Mutational analysis of a minibinder against a Chloroflexota protein

The site on the pyridoxamine 5'-phosphate oxidase N-terminal domain-containing protein from Chloroflexota posed a mixed chemical problem. A binder had to cover aliphatic and aromatic side chains on strands, loops and short stretches of helix, while also accommodating the charged and hydrogen-bonding groups among them. All structures described here, and every gain, loss or lack of change, were computational estimates rather than measurements.

Target sequence: MEALPEAVKHFVREARVCRIASVRPGGEPHVIPVCPVFDGDSTVYVDIGGRYTTAEALRDDPRIAVLIDEYDDNWARLKGVLLRCRAEEATGEELERAWAMIREKFPQYKPIGWEPRLTLALSVYDWRQWGVTAPPRYETE

Starting minibinder, 63 residues: NDDDEDDLNSIIRVAEEFGLKRVLQFLKENKLSPDDDHFEELFHMAKVLLINDPEFEEWLKSQ

The predicted pose of the binder on its target:
Amino acid sequence: MEALPEAVKHFVREARVCRIASVRPGGEPHVIPVCPVFDGDSTVYVDIGGRYTTAEALRDDPRIAVLIDEYDDNWARLKGVLLRCRAEEATGEELERAWAMIREKFPQYKPIGWEPRLTLALSVYDWRQWGVTAPPRYETE
Amino acid sequence: NDDDEDDLNSIIRVAEEFGLKRVLQFLKENKLSPDDDHFEELFHMAKVLLINDPEFEEWLKSQ
Repeated sequence: MEALPEAVKHFVREARVCRIASVRPGGEPHVIPVCPVFDGDSTVYVDIGGRYTTAEALRDDPRIAVLIDEYDDNWARLKGVLLRCRAEEATGEELERAWAMIREKFPQYKPIGWEPRLTLALSVYDWRQWGVTAPPRYETE
Repeated sequence: NDDDEDDLNSIIRVAEEFGLKRVLQFLKENKLSPDDDHFEELFHMAKVLLINDPEFEEWLKSQ
């Protein structure tokens, strides 16, 4: 896999919400919204709590697609990123680093008091982008 | 299951504690329950709404 361009890394880093799609046992599609963090290289982390359905899907097929997009009726402003990932449970030192990033990006976690139960490391092995590597703004001034 | 109920209750408690009316409205309108076939999807949406609630974010900035 070619390295993610810096503009794509920035877009992924700044995203507060992504959609993750997986395949449940029996082939059933499954998609949920989650709050991602990014390690700056090629791994996205998501806290999915104790959701057994998602954990069950990973045992059969560890592939997860991640979609982050911004729709706009002005199509010159359309932008998004699709990441194809292989999911594994984050443990040990990796889990600690992931949760440090989660708490930094989403300080809401502190007063809520959530602690790790199931955190996924989504290792990107393929990607596509649209509108991100071009200037993403439009002139309104 | 009991983990699902605990997770839902934590969202409710925080939304009430911080007066997050939009999160409370979402929970009420969707009648979110661990017995619902769509619980996981709706729960994660509720979590996303809580984490990104602008009133919650403003409270944190004021601390």

In the starting model, binder helix 3 ran from target T53 and T54, across the strand bearing I32 to C35, to F106 and Y109. Helix 1 met target I112 and W114, and helix 4 covered target P107, Q108 and P111. This sequence was the first working design, and each round was compared with the working design then in place.

Round 1 introduced S10N, V14L and E40G, and the variant came out far behind in the prediction. It could not be placed reliably on the target. Binder E40 had hydrogen-bonded to target T53 and T54, V14 had rested on target I112, and S10 had grazed target W114. Glycine removes the carboxylate and tends to destabilize helices, making E40G a plausible but unisolated cause.

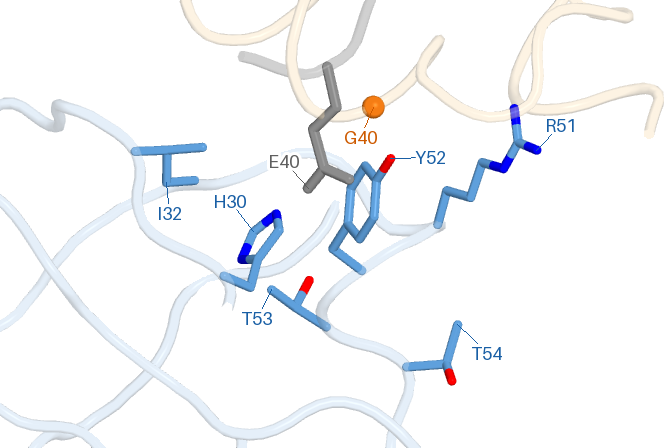
E40G near target H30, R51, T53 and T54, with the old side chain gray, the new one orange and target residues blue. Only one of the repeated predictions is pictured each time, with dashes for its possible hydrogen bonds; the discussion ignores those that don't recur across predictions.

Round 2 combined H44S and K47F, which came out ahead in the prediction and entered the working design. Binder H44 had lain against target I32, V34 and I48, whereas the smaller serine hydrogen-bonded to target R51 and the P33 backbone. Position 47 gave up a salt bridge and a backbone hydrogen bond with target D47, and its new ring contacted target R51, Y109 and W114. Aromatic packing may have outweighed the lost charge pair, although either mutation could have supplied the gain.

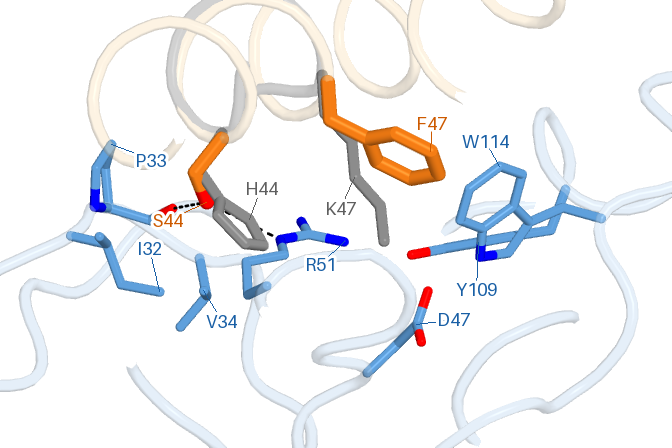
H44S and K47F with target I32, P33, D47, R51, Y109 and W114.

With E41H and F47Q, the round 3 variant was expected to be a weaker binder. Binder H41 exchanged the glutamate's hydrogen bond to target H30 for one to the V31 backbone. Binder Q47 bonded to target R51 and still touched W114, but no longer reached Y109. The new polar contacts apparently did not compensate for reduced nonpolar packing, which included binder L50 leaving target I112.

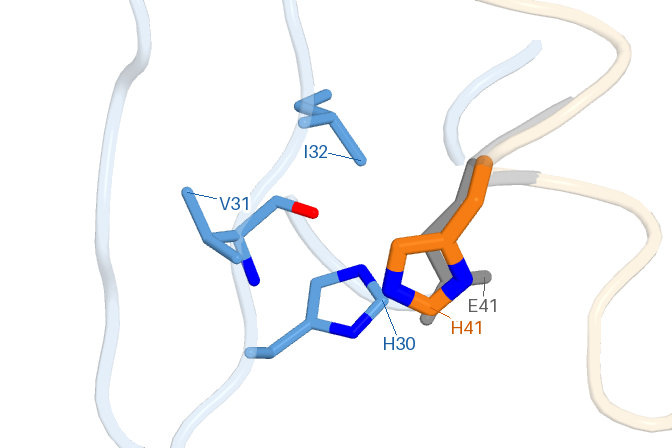
E41H beside target H30, V31 and I32.

In round 4, E40D, M45E and W59Y together came out behind in the prediction. The shorter binder D40 kept its hydrogen bonds around target T53 and T54 but lost the one to H30. Binder E45 only brushed target P33, against which methionine had packed, and Y59 lost steady contact with target P111. Any of these losses could have contributed.

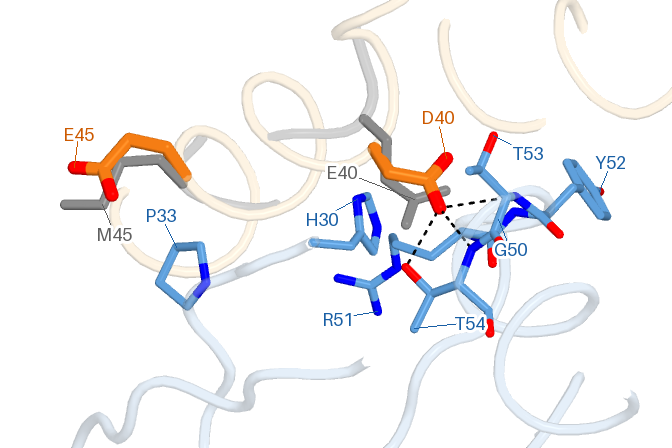
E40D and M45E with target H30, P33, T53 and T54.

Round 5 tested D3Q and E57S, and predicted binding was about unchanged. Binder Q3 lay against target Y52 as the aspartate had, while S57 turned a marginal contact with target Q108 into a hydrogen bond. That bond brought no evident net benefit, and neither mutation was kept.

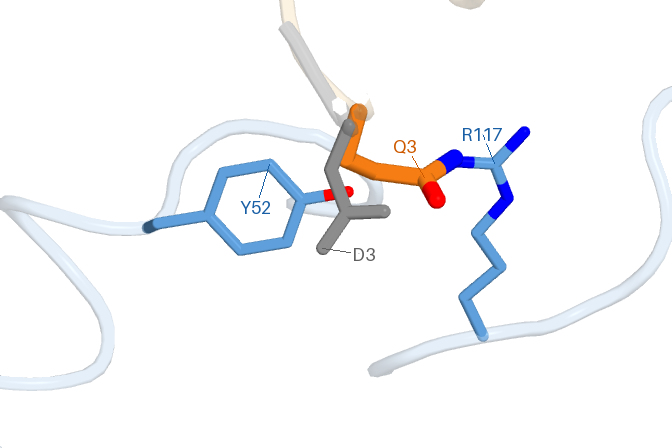
D3Q near target Y52 and R117.

F18I and N52F, in round 6, gave a variant expected to be a much weaker binder. Binder I18 lost the phenylalanine's contact with target P111. Binder F52 reached target R16, V17, C35 and F106 but forfeited the asparagine's hydrogen bond to R16. Bonds from binder E40 to target H30 and from binder S44 to target P33 also disappeared, suggesting that the bulky ring may have disturbed the seating of helix 3.

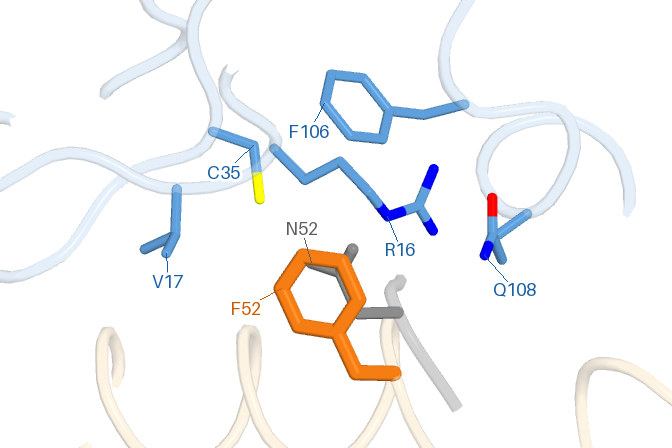
N52F among target R16, V17, C35 and F106.

Round 7 paired S44W with I51L and came out behind in the prediction. Binder W44 spread over target I32, D47, I48 and G49 without the serine's hydrogen bonds. Binder L51 retained most of the isoleucine's contacts, including target C35, F106 and Y109. Several contacts with target Y52 were lost elsewhere, perhaps because accommodating the tryptophan shifted the binder.

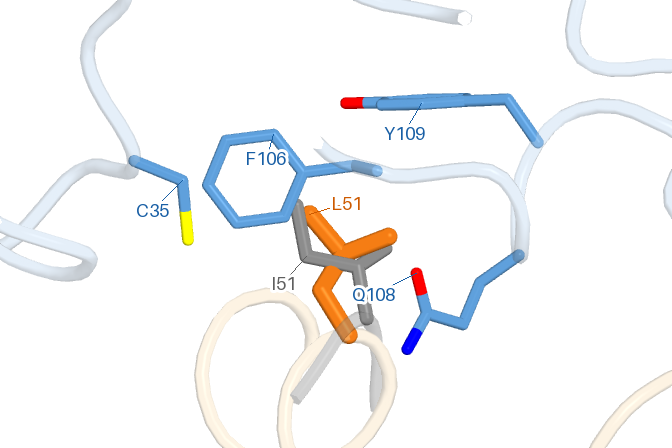
I51L with target C35, F106, Q108 and Y109.

The round 8 mutations, E41R, F47L and E57Q, put the variant far behind in the prediction. No dependable bound arrangement emerged, so only the former contacts offered clues. Binder E41 had hydrogen-bonded to target H30, F47 had met target R51, Y109 and W114, and E57 had scarcely reached target Q108. The charge reversal and the loss of the ring were both possible causes.

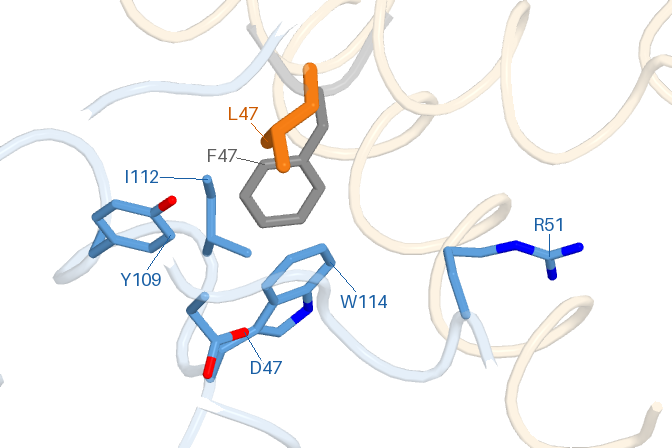
F47L near target R51, Y109 and W114.

Round 9 made E40N, E41I and L50Q, and the result was expected to be a far weaker binder. Its position on the target was uncertain. The mutations removed two carboxylates that had bonded to target H30, one also to T54, and put a polar amide where leucine had covered target I112. Both polar and nonpolar parts of the interface may therefore have suffered.

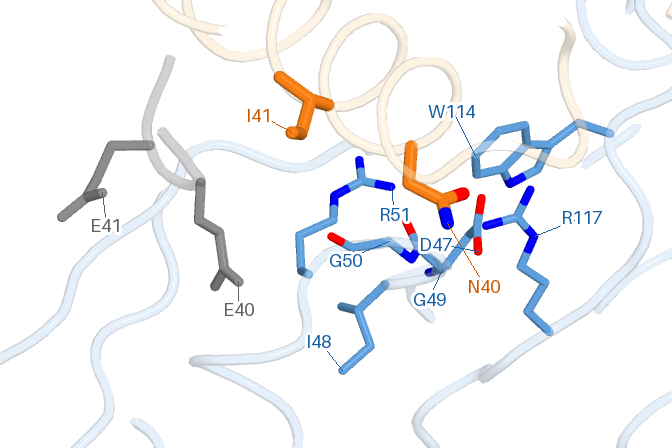
E40N and E41I, with the variant laid onto the earlier design's pose, shown with target D47, I48, R51, W114 and R117.

Round 10 brought N1G, D4R and M45E, yielding what was expected to be a stronger binder, and all three were carried forward. Position 1 made no steady contact before or after, and binder E45 again only skimmed target P33. Binder R4 lay against target Y52, which the aspartate had hardly reached, and binder F39 and E40 also gained packing on that ring as D3 left it. Better enclosure of the tyrosine was a plausible explanation, though no mutation was isolated. M45E, also present in round 4, was evidently tolerable in this setting.

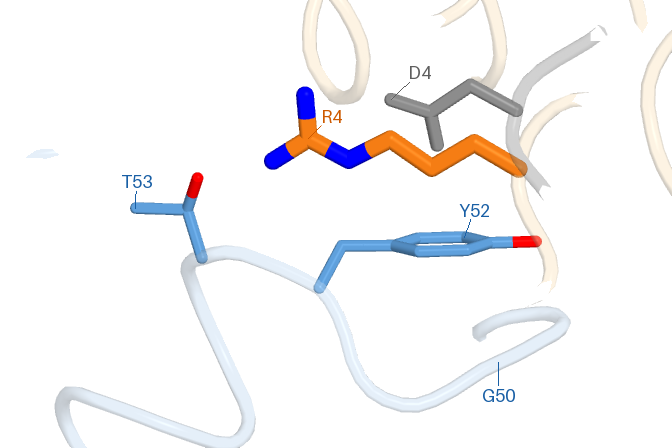
D4R beside target G50, Y52 and T53.

L32P and E57S came out about level with the new working design in the round 11 prediction and were not retained. Binder position 32, in a loop, had no steady target contact as either residue. Binder S57 again bonded to target Q108, and binder D37 gained a salt bridge to target R24, without apparent net advantage.

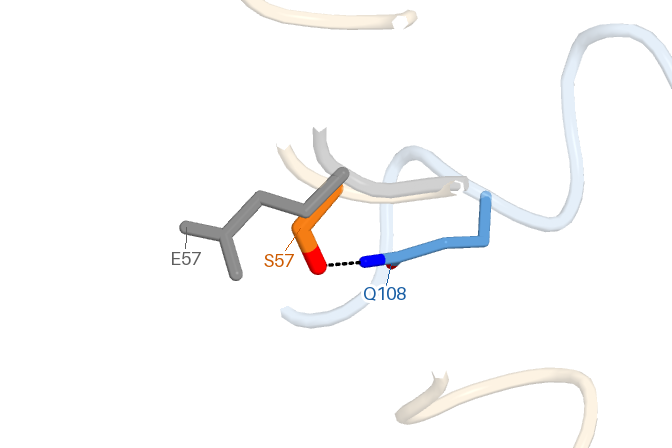
E57S next to target Q108.

Round 12 combined I11V with E57S, leaving expected binding much the same and the working design unaltered. Neither side chain at binder position 11 engaged the target steadily. The bond from binder S57 to target Q108 recurred, and may simply have replaced comparable bonds to water.

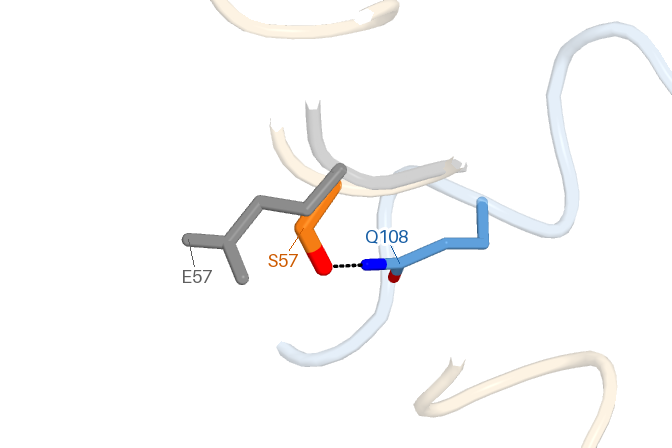
E57S and the target residue Q108.

In round 13, V14D, E45D and I51L came out far behind in the prediction, with no trustworthy placement of the binder. Binder V14 had covered target I112, E45 had been marginal at target P33, and I51 had sat against target C35, F106 and Y109. Placing a charge against target I112 was a likely penalty, although two helix-disfavoring aspartates and the altered branching at position 51 could also have mattered.

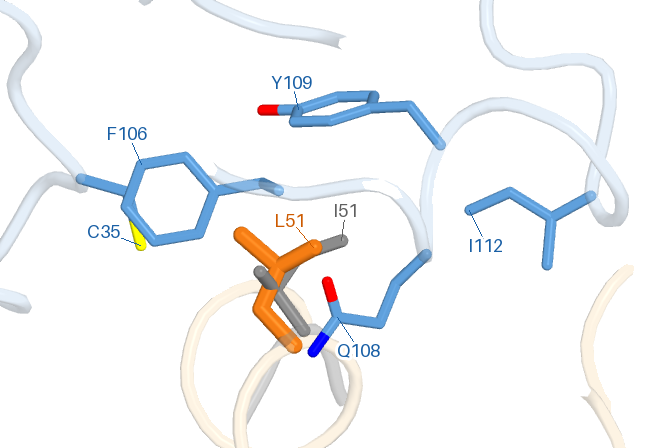
I51L among target C35, F106, Y109 and I112.

The round 14 variant, carrying F18Y and K28E, was expected to be a weaker binder. Binder Y18 still met target P111, and position 28 on helix 2 had no steady target contact in either form, so the local contacts did not explain the result. Farther away, binder R4, D7 and F39 lost their interactions with target Y52, which may have contributed.

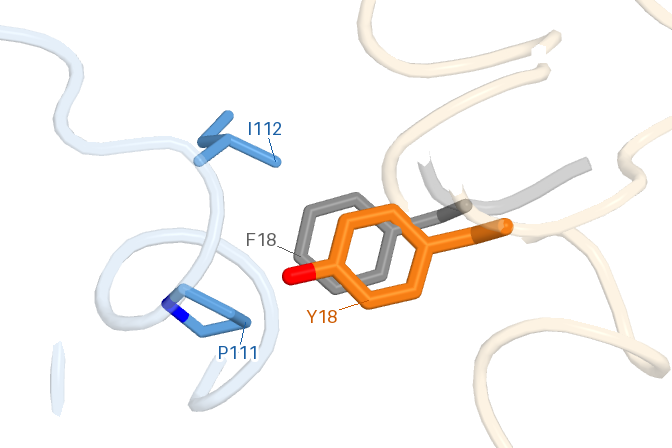
F18Y beside target P111 and I112.

Round 15 introduced E40M and F47Y, which fell far behind in the prediction. Binder M40 touched only target Y52, abandoning the glutamate's hydrogen bonds to target H30, T53 and T54. Binder Y47 preserved the packing on target Y109 and W114 and added a hydrogen bond to Y109. Loss of the carboxylate network thus seemed the likelier cause, though the two mutations were not separated.

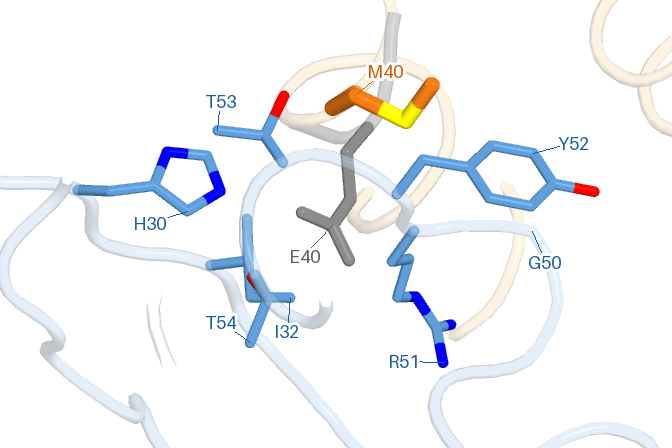
E40M with target H30, Y52, T53 and T54.

I51M and W59Y, in round 16, made little difference to predicted binding and were not adopted. Binder M51 covered target C35, F106 and Y109 as isoleucine had, adding packing on Q108 and a backbone hydrogen bond with R16. Binder Y59 held the contact with target P111, unlike in round 4. Both replacements appeared to preserve the existing nonpolar fit.

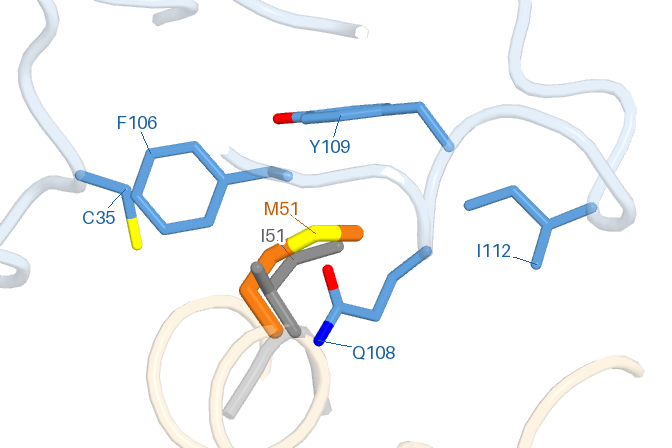
I51M among target C35, F106, Q108 and Y109.

The best design overall was that of round 10, carrying N1G, D4R, H44S, M45E and K47F. It came out far ahead of the starting design in the prediction, and its interface was modelled with confidence.

Final sequence: GDDREDDLNSIIRVAEEFGLKRVLQFLKENKLSPDDDHFEELFSEAFVLLINDPEFEEWLKSQ

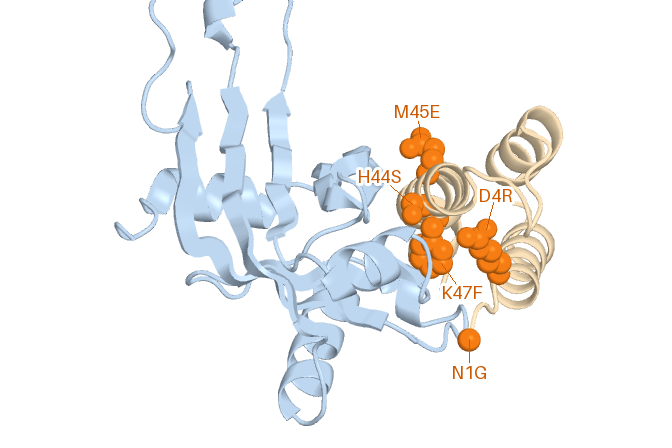
The whole final complex, with the target pale blue, the binder pale orange and side chains that differ from the start as orange spheres.

The predictions favored a helix 3 with a polar anchor followed by a largely nonpolar face. Glutamate at binder position 40 bonded to target H30, T53 and T54, assisted at H30 by binder E41. Every variant replacing either fell behind, although always alongside other mutations. Farther along, the favored combination was a small serine at 44, phenylalanine at 47 against target Y109 and W114, valine at 48 on the target's strand, isoleucine or methionine at 51, and asparagine at 52 bonding to target R16. Around this core, binder R4, D7, F39 and F43 surrounded target Y52, while the nonpolar binder residues V14, F18, F56, W59 and L60 covered target P111 and I112.

The predictions disfavored combinations that shortened or neutralized binder E40, replaced F47, put bulky rings at 44 or 52, placed leucine at 51, or brought polar side chains against target I112. An added peripheral hydrogen bond to target Q108 offered no predicted advantage.